Mutating a minibinder against ribosomal protein S24

A lysine stands beside a phenylalanine and a tyrosine on the strands of ribosomal protein S24 from Porodaedalea, placing a positive charge next to two aromatic rings. A 92-residue helical minibinder is modelled against this surface.

Target sequence, possibly one domain of the protein: MVTHTQNKIKMIIKTITPRKTLSIRNLRENIDLFIRQTRQSSQHVVMQIKLSYNGKNETLSKKLAMDLNNKKQIKTLRDIATKNFNKIAKDKTELNKTQIFIYYRETSEEAYNNFNDSLSMNNKKDLFDIDDIN

Starting binder: QLRRLRRELLRADVDGYVRVLRARIESGEIRAPDETKMRIAELAVHARNFAEEARRTGSEKALSAAASFYLRLEAVLKEAGVEDPGFRPLPN

Predicted starting complex, target first:
């Protein structure tokens, strides 16, 4: 029998407000800080990074399943966010008072492993786009 | 109606309002798609940022932006079935 008690899914919001104009270095440093702080309590997450500035919202990474202890996946995430940031940053005057939103929730190790197993033939993809694992 | 909202935004604890909505998202109280939860959080932050700018500078443009973002936020909250917590006055 299937129950409906699992409809409550937390989403944790980490908001980072750089004091100066956001740069690639600041972006990567804030991503690293987030990962270091978060893996203390949550190894497997579904996460998304967004950039908000001046009334606009831009996607720096799509929703991705992550193992926060996997250095290769962390590097890939930083590279994805950097590439997308460069596409946005052509108008640097609009990047004042920028906020980085990192949305994440825990996912089970089983769900993470099952997703990896379905893509196991492709070692070039350490991260996966997902709609909703849970 | 818009004139009343603009006056309210100048006197309201908008930062507290954003904290309440964020807490509801993080507690799992809001049973909406992830994208809707992100829209709520982002609209709320934009409304707060422009309201703060309007108070600091007197800018009518910033105040109009704050009101516009709040009205869009109100619509998203209604669509998602989320009760609007309402503004409270700033402490002193």

All structures here are computed, and every verdict on binding is a prediction from a modelled interface, not a measurement. Each round mutates the template, meaning the best binder so far.

Round 1 combines Arg22→Ile in helix 2 with Gly28→Glu in a loop. The arginine rests on target Ile13, and the glycine grazes target Lys8 and Lys10. Does the pair favour binding or disfavour it? The prediction favours it, and this becomes the template. Ile22 keeps the Ile13 contact, while Glu28 also brushes target Met11 and Arg105. The pose shifts, adding a hydrogen bond from binder Glu42 to target Asn57 but shedding some packing elsewhere. Isoleucine may better suit its nonpolar neighbour, though neither mutation can be credited alone.

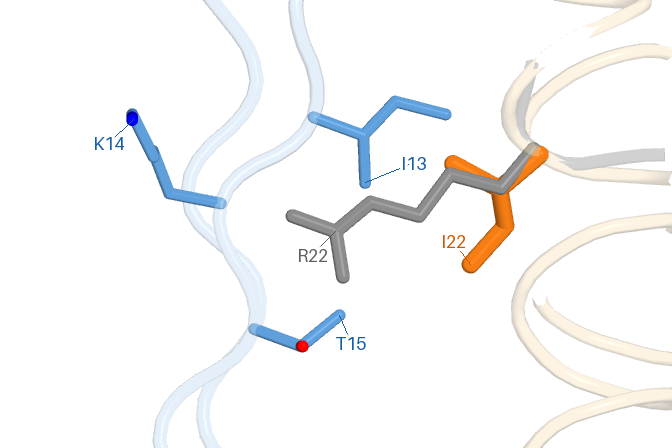
Arg22→Ile near target Ile13, Lys14 and Thr15, with the old side chain gray, the new one orange and target residues blue. Dashes in these pictures mark polar contacts in a single prediction; only those that persist from model to model count as bonds in the text.

Round 2 makes Glu26→Ile and Val45→Tyr. Glu26 touches target Ile12 and hydrogen-bonds to the Ile13 backbone; Val45, in helix 3, lies against target Gln99 and Phe101. What happens to the bound state? It is predicted to be greatly destabilised, with no reliable pose. A lost hydrogen bond or crowding by the tyrosine ring could be responsible.

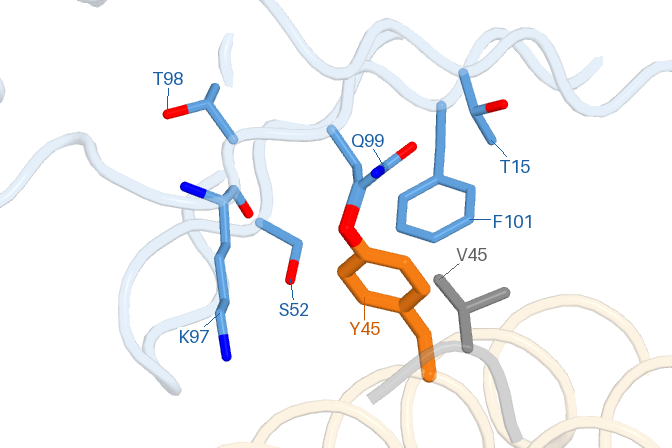
Val45→Tyr among target residues including Thr15, Gln99 and Phe101.

Round 3 tries Lys37→Gln in helix 3, where the lysine sits near the like charges of target Lys8 and Arg105. Would this variant bind better or worse than the template? Worse, the model predicts. Gln37 meets target Met11, and binder Glu28 gains a hydrogen bond to the target Lys10 backbone. These contacts do not explain the decline.

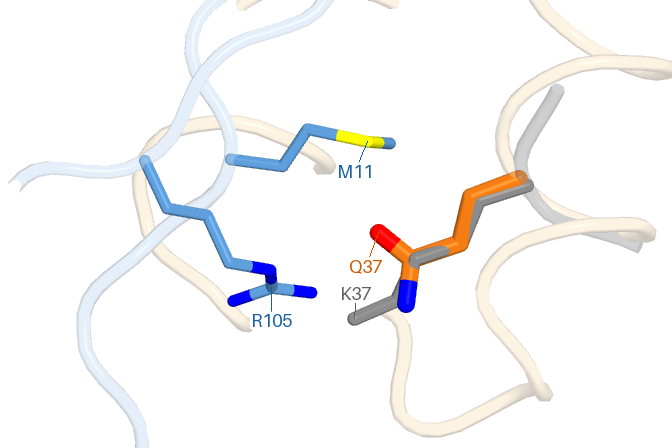
Lys37→Gln beside target Met11 and Arg105.

Round 4 makes Ile22→Gly, removing a side chain that leans on target Ile13. Is predicted binding up, down or flat? Sharply down. Gly22 holds no steady contact, the pose shifts, and binder Glu42 loses its packing against target Tyr103. Glycine's flexibility may loosen helix 2 and disturb the wider interface.

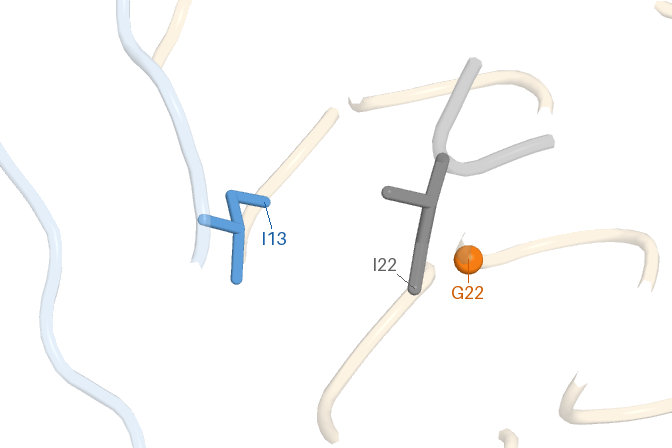
Ile22→Gly beside target Ile13.

Round 5 pairs Glu28→Arg with Glu42→Ile. Glu28 only skims the target, whereas Glu42, in helix 3, forms a salt bridge with target Lys50, hydrogen-bonds to Asn57 and Tyr103, and lies against Phe101. Would the variant bind any differently? Yes, far more weakly by prediction, with no dependable pose. Losing that polar network is a likely cause, though Arg28 also brings positive charge toward a basic patch.

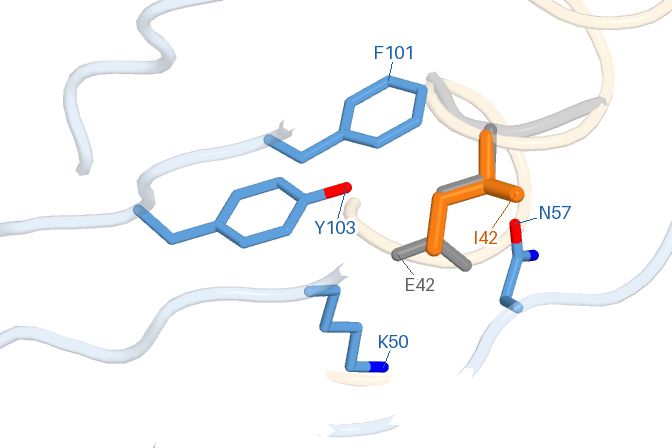
Glu42→Ile, overlaid on the template's pose, with target Lys50, Asn57, Phe101 and Tyr103.

Round 6 makes Glu42→Lys alone, reversing the charge that faces target Lys50. Is binding favoured or disfavoured? Strongly disfavoured in the model, which finds no convincing placement. Lysine probably repels Lys50, and it cannot accept hydrogen bonds as glutamate does.

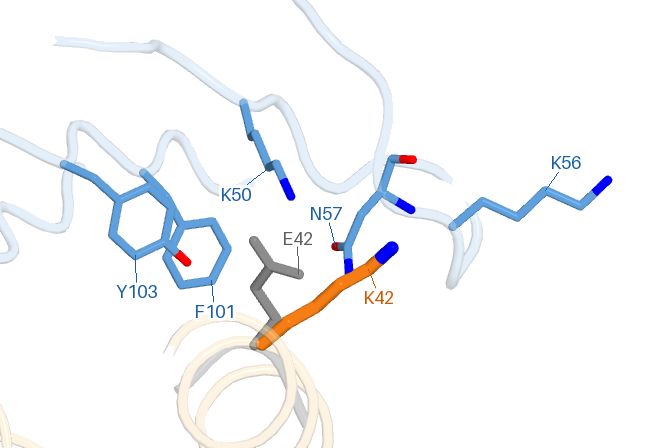
Glu42→Lys, overlaid on the template's pose, near target Lys50, Asn57 and Tyr103.

Round 7 combines His46→Leu in helix 3 with Glu74→Arg in helix 4. His46 hydrogen-bonds to target Ser52 and Asn57 and touches Gly55; Glu74 has no steady target partner. How does the bound state respond? It is predicted to be stabilised, and both mutations join the template. Leu46 rests on Ser52, while Arg74 makes no lasting contact. Binder Glu28 gains a salt bridge to target Arg105 and binder Met38 reaches target Gln48, although Ile22 leaves target Ile13. Leucine may fit better or steady the helix, but its effect is not isolated.

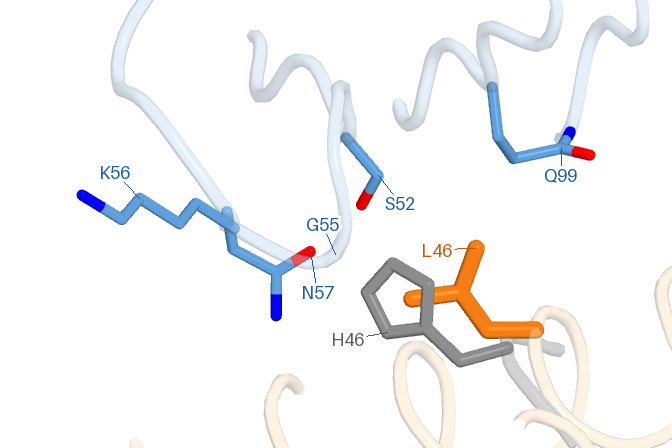
His46→Leu near target Ser52, Gly55 and Asn57.

Round 8 tries Met38→Gln in helix 3, where methionine nestles among target Met11, Gln48 and Tyr103. Better or worse than the template? Predicted binding is far worse. Gln38 hydrogen-bonds to target Gln48 and Lys50 and still touches Tyr103, but loses Met11, and binder Glu28 loses its salt bridge. The new hydrogen bonds apparently cannot repay the lost nonpolar packing and the cost of stripping water from an amide.

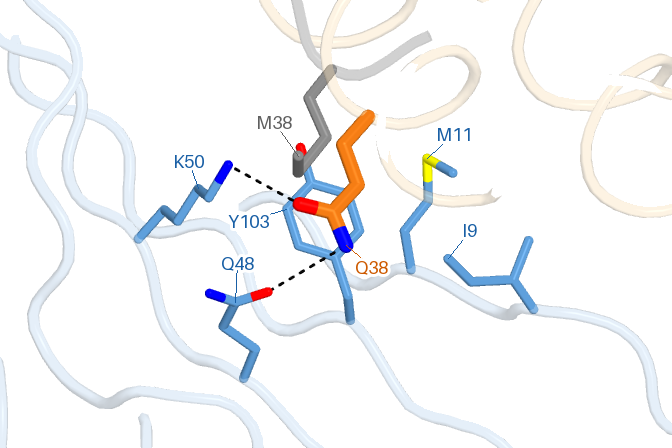
Met38→Gln near target Met11, Gln48, Lys50 and Tyr103.

Round 9 makes Val45→Ile and Glu53→Arg, both in helix 3. Val45 contacts target Gln99 and Phe101, and Glu53 forms a salt bridge with target Lys97. Does computed binding rise, fall or hold? It falls steeply, leaving no trustworthy pose. Arginine may repel Lys97, and the larger isoleucine may fit poorly.

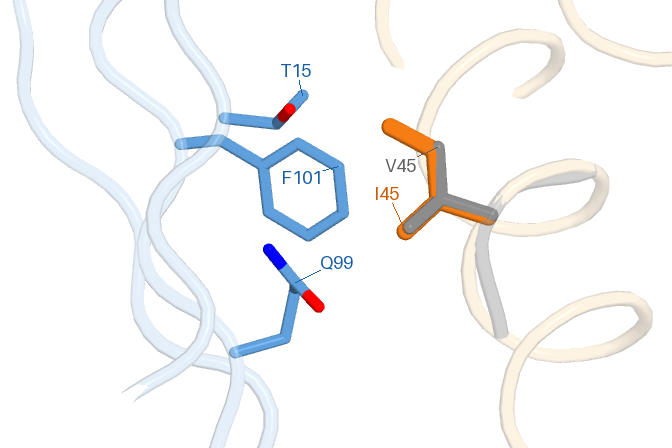
Val45→Ile, overlaid on the template's pose, with target Thr15, Gln99 and Phe101.

Round 10 introduces Asp34→Trp and Glu42→Phe. Asp34, early in helix 3, touches target Met11 and pairs with Arg105, while Glu42 pairs with target Lys50. Would binding change? Yes, it is predicted to be much weaker, and no clear pose emerges. Bulky rings replace two salt-bridging acids, so both charge and size could matter.

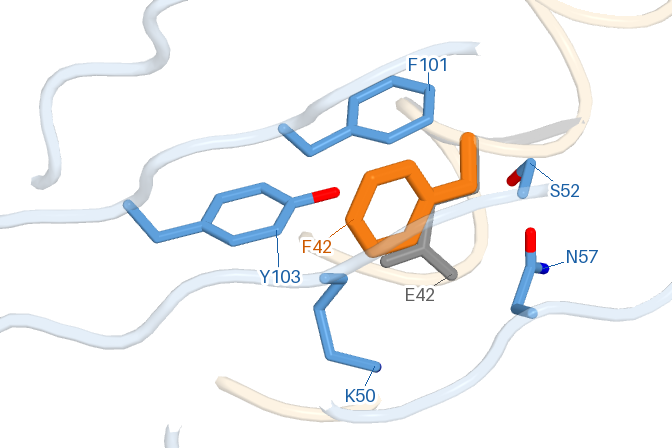
Glu42→Phe, overlaid on the template's pose, near target Lys50, Phe101 and Tyr103.

Round 11 makes Lys37→Leu, replacing a positive charge close to target Arg105. Does this favour binding or disfavour it? It favours predicted binding, and Leu37 enters the template. Leucine settles against target Met11, although binder Glu28 loses its salt bridge to Arg105. Glutamine also removes the charge and reaches Met11, yet fares worse in the earlier template, so the gain probably reflects leucine's nonpolar surface or its preference for helices.

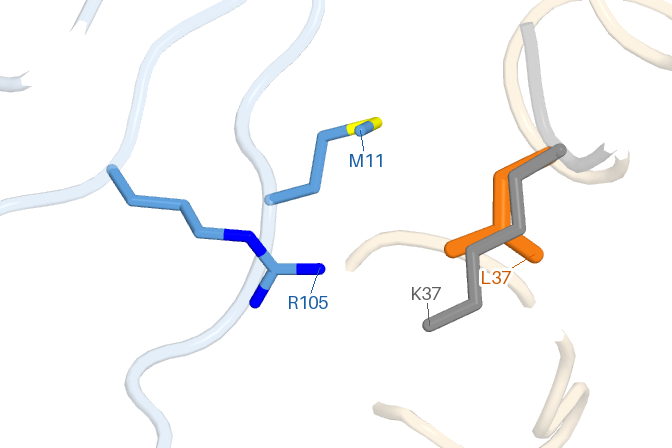
Lys37→Leu beside target Met11 and Arg105.

Round 12 tries Glu42→Leu at the residue bonded to target Lys50, Asn57 and Tyr103. What is the impact on the bound state? The modelled complex is severely destabilised and has no settled pose. Despite the nearby aromatic rings, nonpolar packing seems no substitute for the carboxylate.

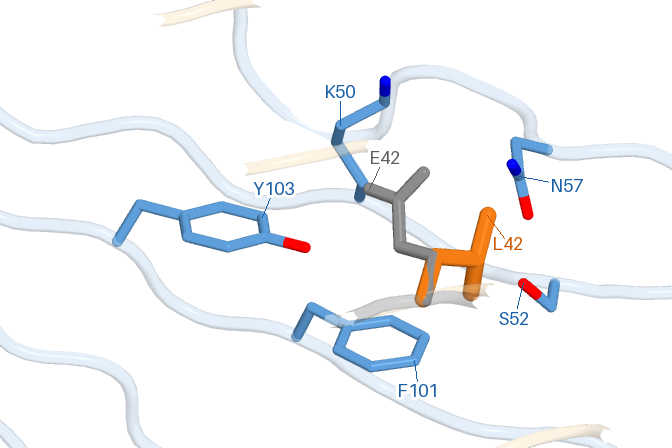
Glu42→Leu, overlaid on the template's pose, near target Lys50, Asn57, Phe101 and Tyr103.

Round 13 combines Ala32→Gly with Val45→Asp. Ala32, in a loop, grazes target Lys8, and Val45 sits against target Gln99 and Phe101. Would this bind better or worse? Much worse, by prediction, with the pose unresolved. Burying a charge against Phe101 is plausibly costly, though a looser loop may contribute.

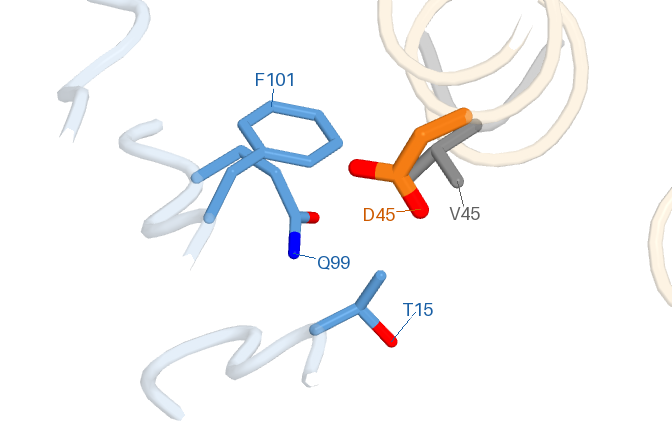
Val45→Asp, overlaid on the template's pose, with target Thr15, Gln99 and Phe101.

Round 14 makes Met38→Asn and Arg48→Gln. Met38 contacts target Met11, Gln48 and Tyr103; binder Arg48, in helix 3, just brushes target Thr17 and Gln99. Up, down or flat? Predicted binding is far down, without a reliable pose. A short polar side chain at position 38 probably forfeits packing, echoing round 8, but the second mutation cannot be excluded.

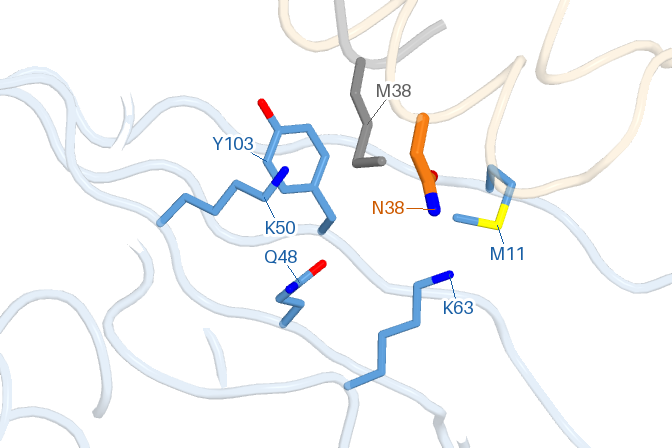
Met38→Asn near target Met11, Gln48 and Tyr103.

Round 15 tries Asp34→Pro. The aspartate now forms salt bridges with target Lys63 and Arg105 and touches Met11. Would the binder hold on any differently? Yes, far more weakly in the model, which cannot place it with confidence. Proline removes the charge and constrains the backbone, and either might explain this.

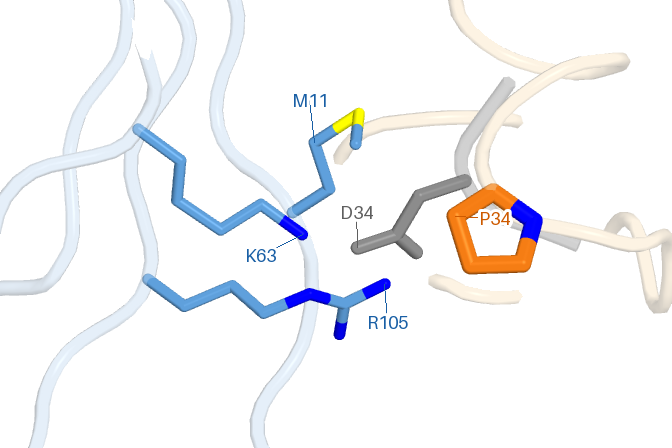
Asp34→Pro, overlaid on the template's pose, with target Met11, Lys63 and Arg105.

Round 16 pairs Ile25→Val with Glu42→Leu. Ile25, in helix 2, rests on target Ile13, and Glu42 bridges to target Lys50. Is binding favoured or disfavoured? Heavily disfavoured, by prediction, with no credible pose. Glu42→Leu does as much alone, so this says little about Val25.

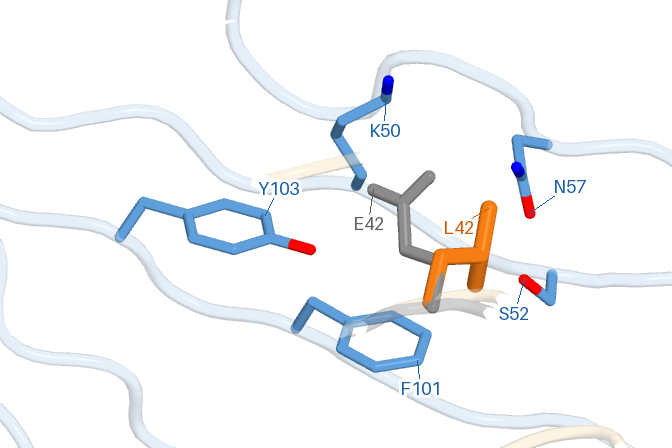
Glu42→Leu, overlaid on the template's pose, near target Lys50, Ser52, Asn57 and Tyr103.

Round 17 combines Val45→Ile with Arg48→Gln. The valine contacts target Gln99 and Phe101, and the arginine skims target Thr17 and Gln99. How does the bound state fare? It is predicted to be greatly destabilised, its pose uncertain. Tight space around position 45 would fit round 9 too, but neither mutation is tested alone.

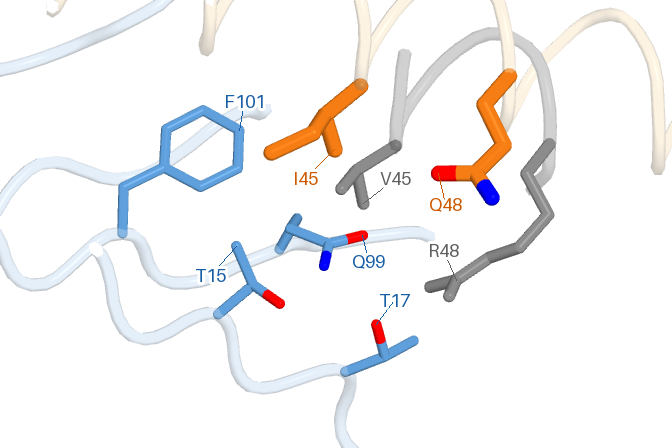
Val45→Ile and Arg48→Gln with target Thr15, Thr17, Gln99 and Phe101.

Round 18 makes Glu42→Val, replacing the partner of target Lys50, Asn57 and Tyr103. Better or worse than the template? Far worse in predicted binding, with no dependable pose. Valine can form neither the salt bridge nor the side-chain hydrogen bonds, which likely accounts for the loss.

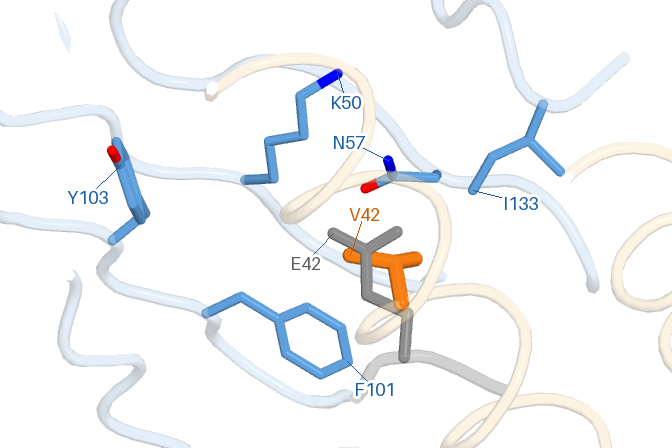
Glu42→Val near target Lys50, Asn57, Phe101 and Tyr103.

The best design overall is the template from round 11, carrying Arg22→Ile, Gly28→Glu, Lys37→Leu, His46→Leu and Glu74→Arg. It is predicted to bind far better than the start, and its interface is modelled with confidence.

Final binder: QLRRLRRELLRADVDGYVRVLIARIESEEIRAPDETLMRIAELAVLARNFAEEARRTGSEKALSAAASFYLRLRAVLKEAGVEDPGFRPLPN

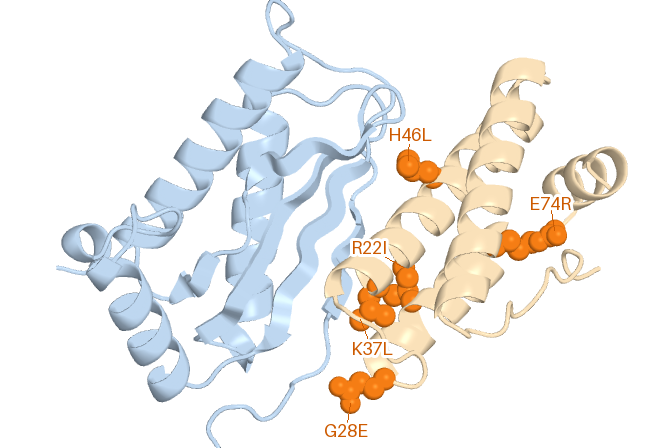
The whole final complex, with the target pale blue, the binder pale orange and side chains that differ from the start as orange spheres.

The predictions favour a binder whose helix 3 meets the target's positive charges with acids. The clearest case is Glu42, facing target Lys50, Asn57 and Tyr103, where every replacement tried fares far worse. Binder Asp34 pairs with target Lys63 and Arg105, and binder Glu53 with target Lys97, though Glu53 is never changed alone.

Between these charges, the predictions favour nonpolar side chains: Leu37 and Met38 on target Met11, and probably a small valine at position 45 on target Phe101. Helix 2 adds Ile25 and Glu26 along target Ile13. Binder Ile22, Glu28, Leu46 and Arg74 are worth keeping, though each arrives as half of a pair. The predictions disfavour removing or reversing the charge at binder position 42, amides at 37 or 38 even when they add contacts, glycine at 22, proline at 34 and, less certainly, extra bulk or charge at 45.